Binder mutations against a Sulfurisphaera tokodaii protein

The target is the putative pterin-4-alpha-carbinolamine dehydratase of Sulfurisphaera tokodaii.

Target sequence: MKKLTEKEIREELNKMKGWSLKGNVIEKTFLFHDFKEAVNFLNKVQPIADSMNHHPDVCIYYNKVIVQLTTHDAGGITDLDVELAKKIDELLT

Starting minibinder sequence: SSFSISLEKMRLPGGRFRFDLDLERGPPRFRIIVEAKNEEQAEEVERELEEFMRQQRERARERAARQ

This is the structural model for those sequences.
Amino acid sequence: MKKLTEKEIREELNKMKGWSLKGNVIEKTFLFHDFKEAVNFLNKVQPIADSMNHHPDVCIYYNKVIVQLTTHDAGGITDLDVELAKKIDELLT
Amino acid sequence: SSFSISLEKMRLPGGRFRFDLDLERGPPRFRIIVEAKNEEQAEEVERELEEFMRQQRERARERAARQ
């Protein structure tokens, strides 16, 4: 686990689509057809997060899912946050 | 290997609802917050979250049984 500098974070986010740096988190908003599909997404994310022992904060407005990643123990964004973001994106491709 | 999952339901101004779902297992925490815009949507959200919770508890029991 390595805490990233702001430059390193921006370099990683430039390689990705839809993730932005907001304060001390990286964040992406996902839109689904309905709430059932939003829950289906959570069901797919959960085993990935468990396998990494690293979990997102999630806020859901029915079909809109806001995913935030940070490493609380590191006081910032780490390579684990970026890795989890990439794995989450892979669920949708 | 203790697993806990909790759901809190709160009424918000304007007839909206908030559901706080926490999945905890040792240090890793999976926190999910859901907002519903009215009572009809809140009923759907609650049903789907209860089913999600049931599945997560079953999965945790299956994982514990393999050890």

Every structure and binding outcome here comes from computation, not experiment.

Problem: Binder strand residue I33 touches target C59 and forms backbone hydrogen bonds with target V58 and I60. Is I33T favourable for binding?

Solution: Yes, it is predicted to be favourable, and this variant becomes the incumbent, the design that further mutations build on. Threonine suits strands and keeps the backbone bonds, but loses the C59 contact. The contacts do not explain the gain.

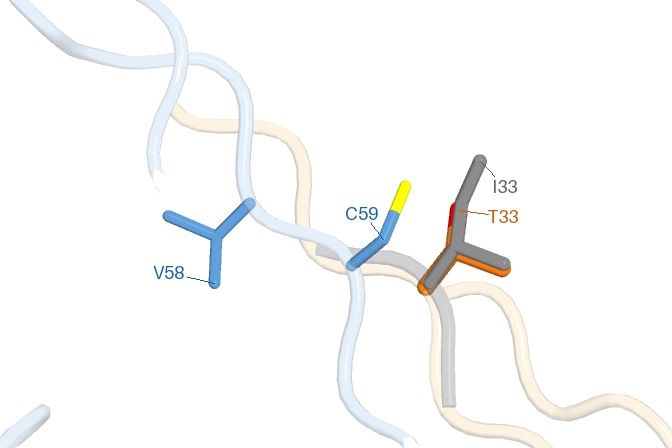
I33T beside target V58 and C59, with the old side chain gray, the new one orange and target residues blue. The close-ups each come from a single predicted structure, whose polar contacts are dashed; the text follows the consensus of the predictions, so the two can differ.

Problem: Binder R29 grazes target H55, and binder helix residue E48 rests against target F35. What do R29V and E48F together do to binding?

Solution: They greatly weaken predicted binding. V29 meets target H55 and F48 shifts to target V39 and L42, while binder I32 loses target V58 and I60. Disturbed strand packing may outweigh the new contacts.

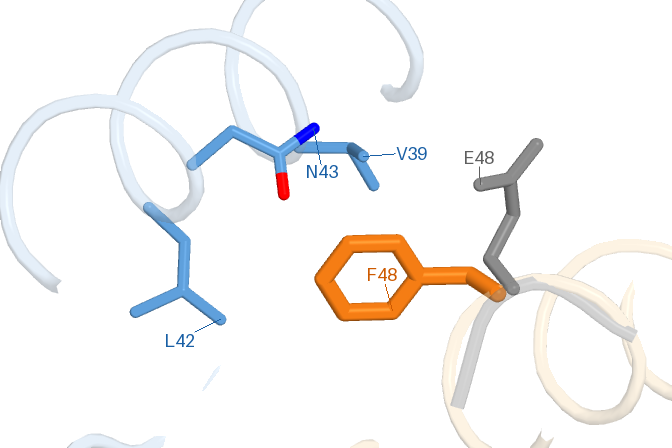
E48F near target V39, L42 and N43, with the old binder laid onto the new pose.

Problem: E48Y replaces the binder glutamate lying against target F35. Should we worry about binding?

Solution: Yes, binding is predicted to worsen. Tyrosine touches target F35 and K36, but removes a negative charge that may be useful near that lysine.

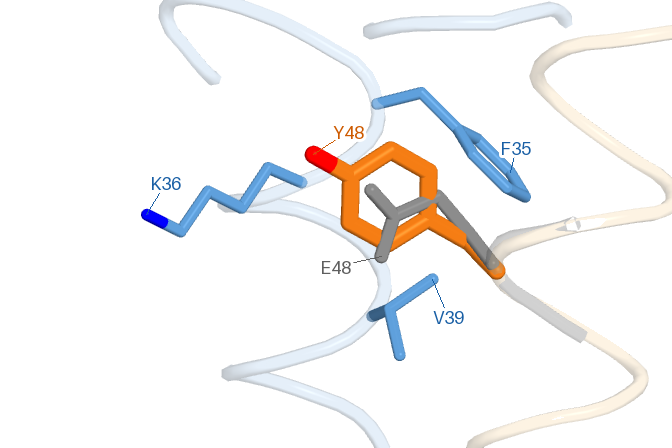
E48Y with target F35, K36 and V39.

Problem: Binder strand residue F30 sits among target Q46, H55, P56 and V58. Does F30Y make the association less stable?

Solution: Yes, the modelled association is far less stable. Tyrosine keeps these contacts except V58. Its hydroxyl may be poorly accommodated in this partly nonpolar pocket.

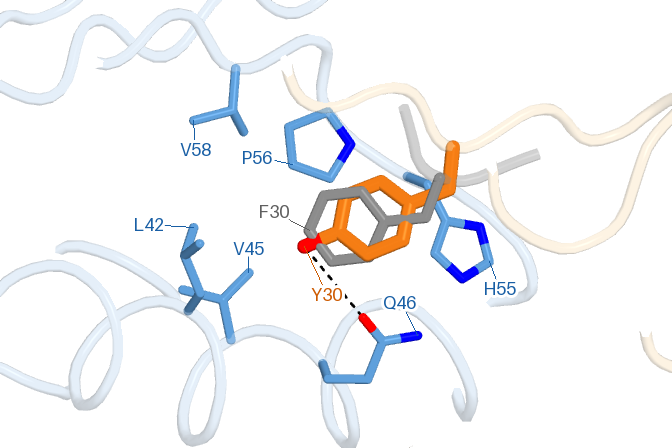
F30Y among target Q46, H55, P56 and V58.

Problem: On the binder helix, E44 hydrogen-bonds to target Y62, while Q56 bonds to target N43 and touches Q46. With E44Q and Q56H, would the complex be more or less stable?

Solution: Much less stable, by prediction. Q44 keeps its bond, H56 bonds to target Q46 in place of N43, and binder I32 loses target V58. Either mutation could be responsible.

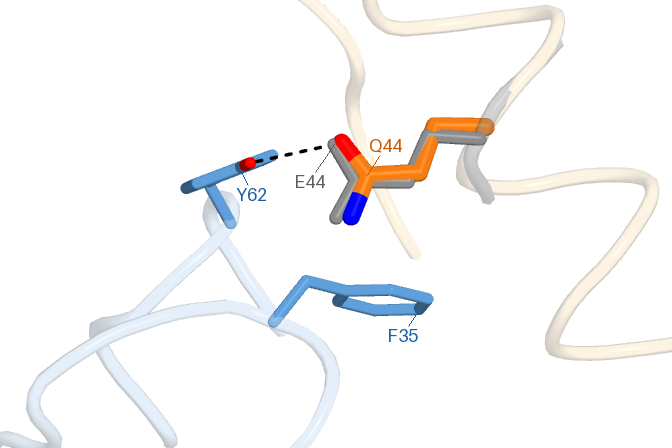
E44Q beside target F35 and Y62.

Problem: Binder F30 contacts target Q46, H55, P56 and V58, and binder helix residue L49 meets target F35. Is F30N with L49M favourable?

Solution: The prediction is neutral, so the incumbent stays. N30 hydrogen-bonds to target Q46 and touches H55, while M49 spans target F35 and V39. These gains may offset the lost ring.

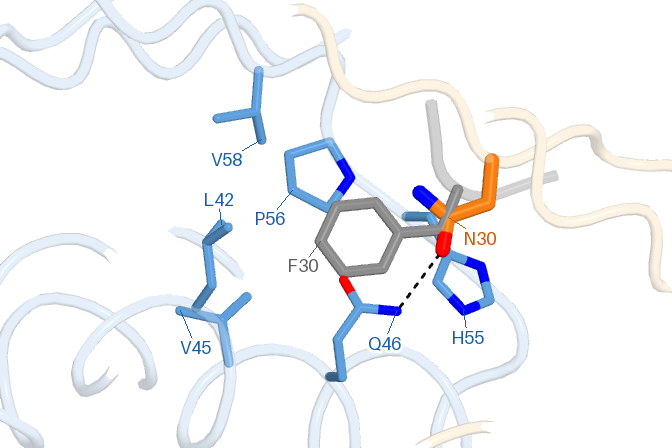
F30N among target Q46, H55, P56 and V58.

Problem: On the binder strand, P28 touches target N53, and R31 pairs its backbone with target V58. What do P28L and R31N do to binding?

Solution: They sharply weaken computed binding, although both interactions survive and L28 adds target H55. The contacts leave this unexplained; proline's rigidity or arginine's charge may matter.

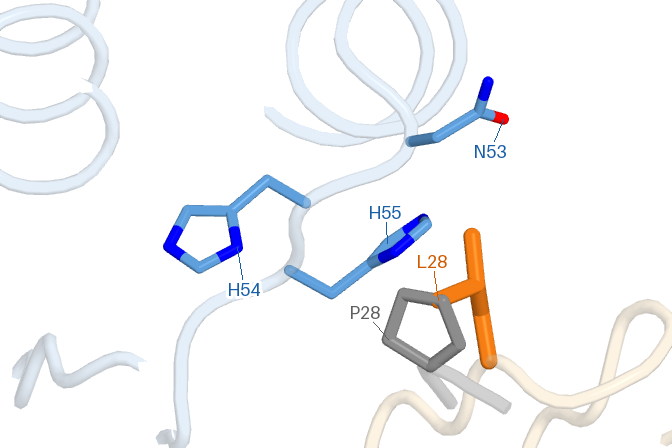
P28L near target N53, H54 and H55.

Problem: Binder helix residue Q41 leans on target Y62. Is Q41Y a cause for concern?

Solution: Yes, binding is expected to worsen. Tyrosine still touches Y62 and finds no new partner, so the contacts offer no clear reason.

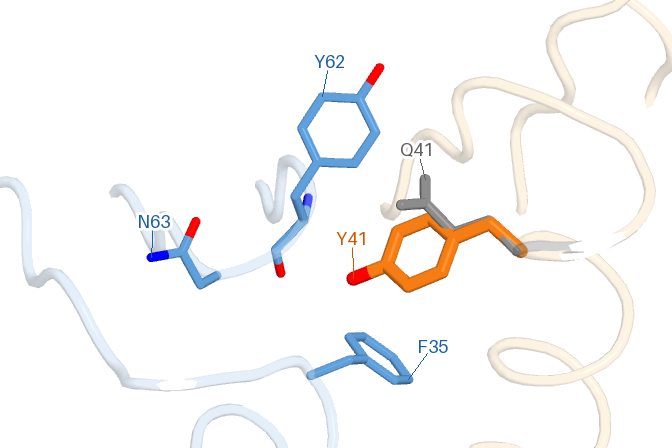
Q41Y with target F35, Y62 and N63.

Problem: Binder R31 holds target V58 through a backbone hydrogen bond. Does R31Y destabilise the association?

Solution: Yes, predicted stability falls, although the bond remains. Target D57 lies nearby, so losing positive charge could hurt both this variant and the one carrying R31N.

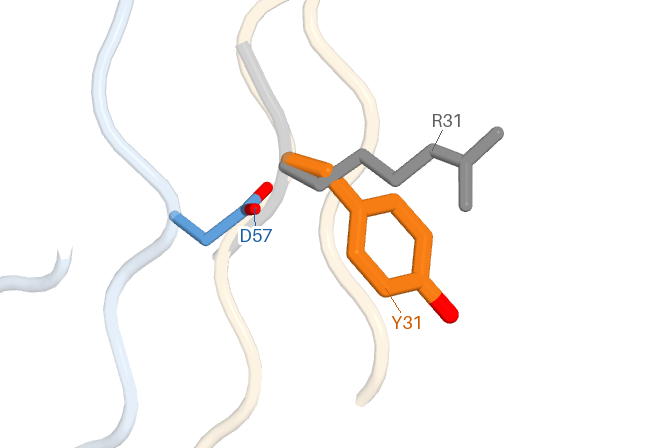
R31Y beside target D57.

Problem: Binder P28 meets target N53, and binder F30 meets target Q46, H55, P56 and V58. Would P28Q with F30W make the complex more or less stable?

Solution: More stable, by prediction, and both join I33T in the incumbent. Q28 hydrogen-bonds to target N53 and the D50 backbone, and touches H55. W30 keeps the old ring's partners, adds target L42 and V45, and bonds to the P56 backbone. Fuller packing and new bonds probably outweigh the loss of binder R31's backbone bond, though neither mutation can be credited alone.

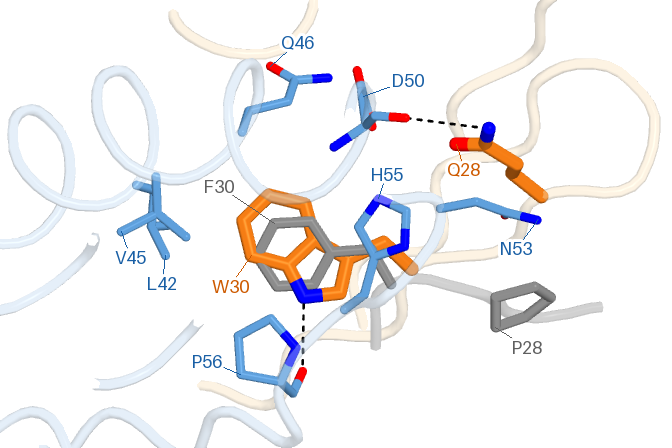
F30W and P28Q with target L42, V45, Q46, D50, N53, H55 and P56.

Problem: Binder Q28 bonds to target D50 and N53, and binder strand residue V34 touches target F35 and I60. Are Q28Y and V34Y favourable together?

Solution: No, they are predicted to be strongly unfavourable. Y28 retains only a contact with target H55. Y34 adds target Y62, but binder E44 stops bonding to that residue. The missing hydrogen bonds plausibly contribute.

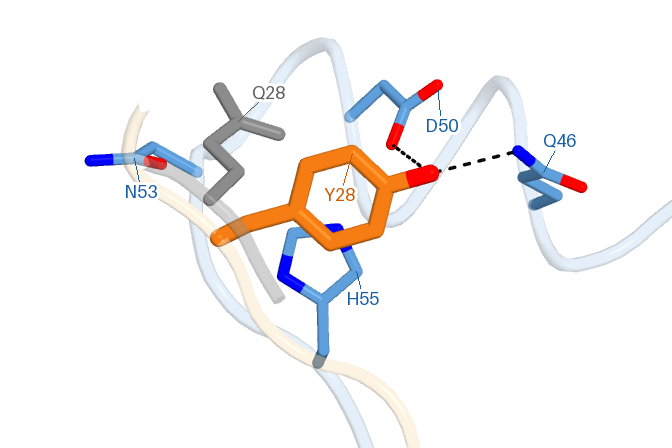
Q28Y near target Q46, D50, N53 and H55.

Problem: Binder strand residue I32 contacts target L42, V58 and I60, while binder helix residue F52 covers target V39, L42 and N43. What do I32V and F52T do to binding?

Solution: They weaken modelled binding. V32 keeps its partners, but T52 only brushes target V39 and N43. The smaller side chains probably bury less nonpolar surface.

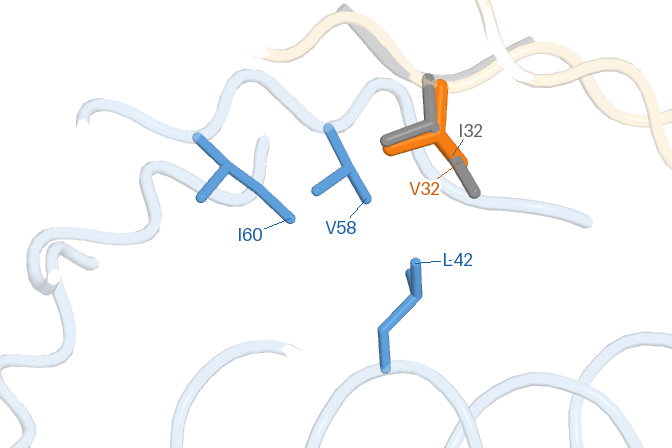
I32V against target L42, V58 and I60.

Problem: Binder strand residue E35 touches target Y61 and pairs its backbone with target I60. Should we worry that E35Y harms binding?

Solution: No, it is predicted to enhance binding, and it enters the incumbent. Y35 keeps both interactions and adds target C59. A less polar side chain seems to suit this face of the target strand.

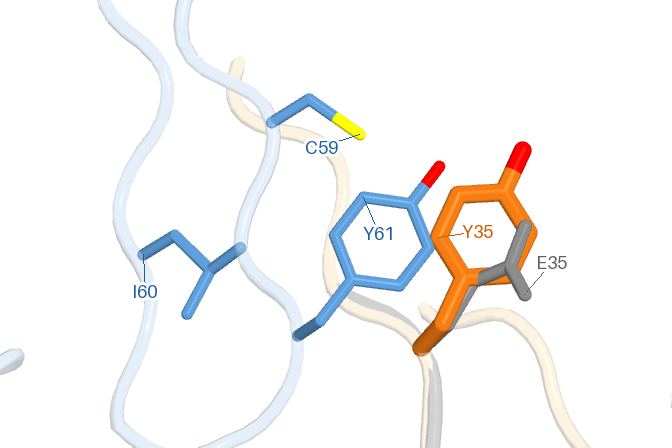
E35Y beside target C59, I60 and Y61.

Problem: F3, on the binder's first strand, has no consistent target contact, while binder I32 meets target L42, V58 and I60. Do F3W and I32M make the association less stable?

Solution: Yes, computed stability drops steeply. W3 reaches target H55, but M32 keeps only target V58, and binder Q28 and W30 also lose contacts. Methionine may fit poorly, or W3 may crowd its neighbours.

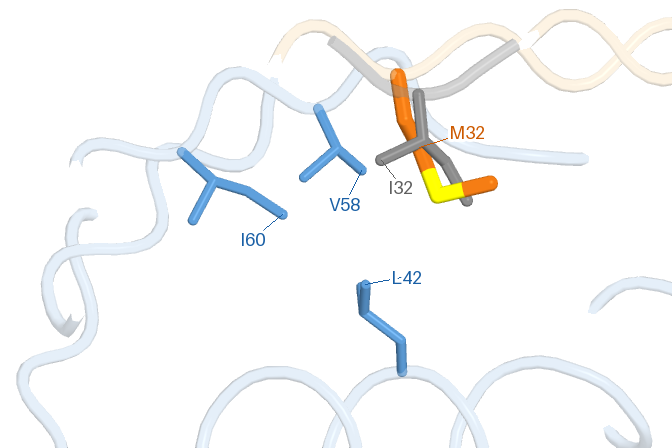
I32M against target L42, V58 and I60.

Problem: Binder Y35 lies across target C59 and Y61. With Y35M, would the complex be more or less stable?

Solution: About equally stable in the prediction, so Y35 stays. Methionine keeps target Y61 and the backbone bond, while binder T33 picks up target C59. An aromatic ring appears dispensable here.

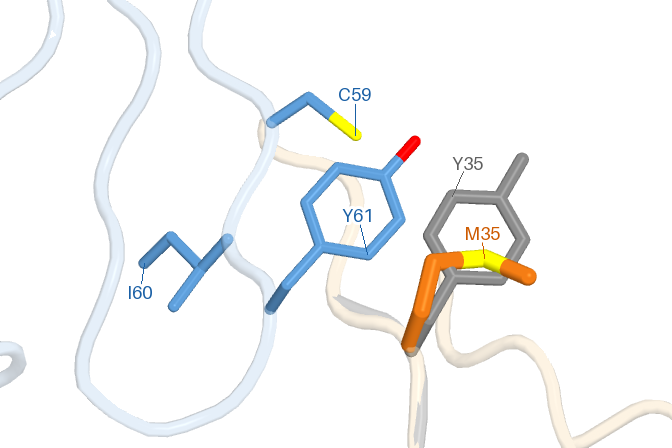
Y35M beside target C59, I60 and Y61.

Problem: On the binder helix, V45 touches target F35, and F52 covers target V39, L42 and N43. Is V45I with F52Y favourable?

Solution: It is predicted to neither help nor harm, and the incumbent stays. I45 adds target Y62, Y52 trades target L42 for a hydrogen bond to Q46, and binder Q28 loses its bond to target D50. Gains and losses may cancel.

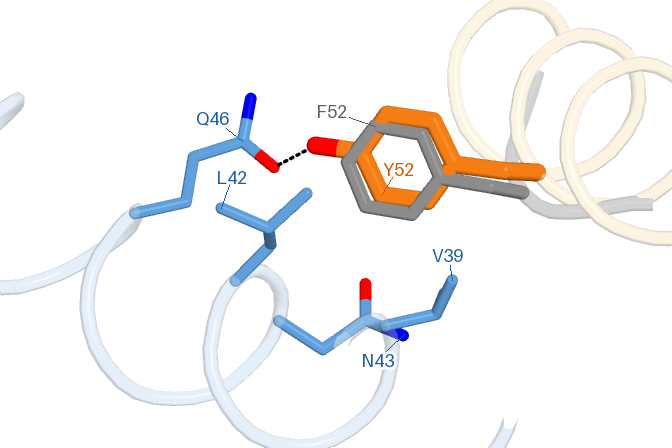
F52Y with target V39, L42, N43 and Q46.

The best design carries P28Q, F30W, I33T and E35Y, and is predicted to bind far better than the start, with a confidently modelled interface.

Final sequence: SSFSISLEKMRLPGGRFRFDLDLERGPQRWRITVYAKNEEQAEEVERELEEFMRQQRERARERAARQ

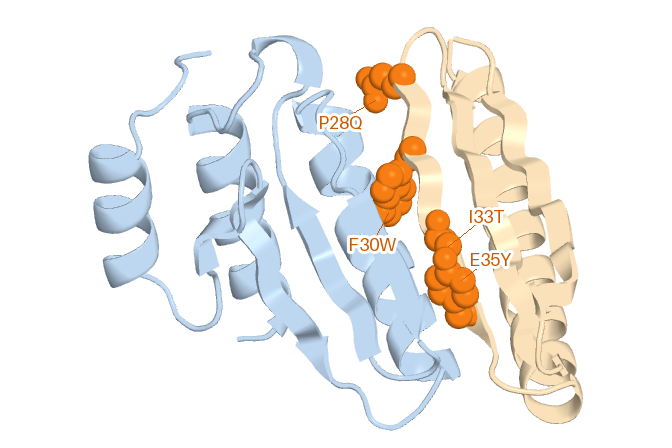
The final complex, with the target pale blue, the binder pale orange and side chains that differ from the start as orange spheres.

The predictions favour a binder strand whose backbone pairs with target V58 and I60. Along it, they favour hydrogen-bonding glutamine at 28 together with tryptophan at 30, isoleucine at 32 against nonpolar target residues, threonine at 33, and tyrosine or methionine at 35. On the binder helix, they favour keeping nonpolar V45 and L49 against target F35, an aromatic residue at 52, and polar Q41, E44, E48 and Q56.

They argue against tyrosine at binder positions 30, 31, 41 and 48. Less certainly, since the evidence comes from paired mutations, they discourage loosening the packing at binder positions 32 and 52, or giving up the hydrogen bonds to target N43, N53 and Y62.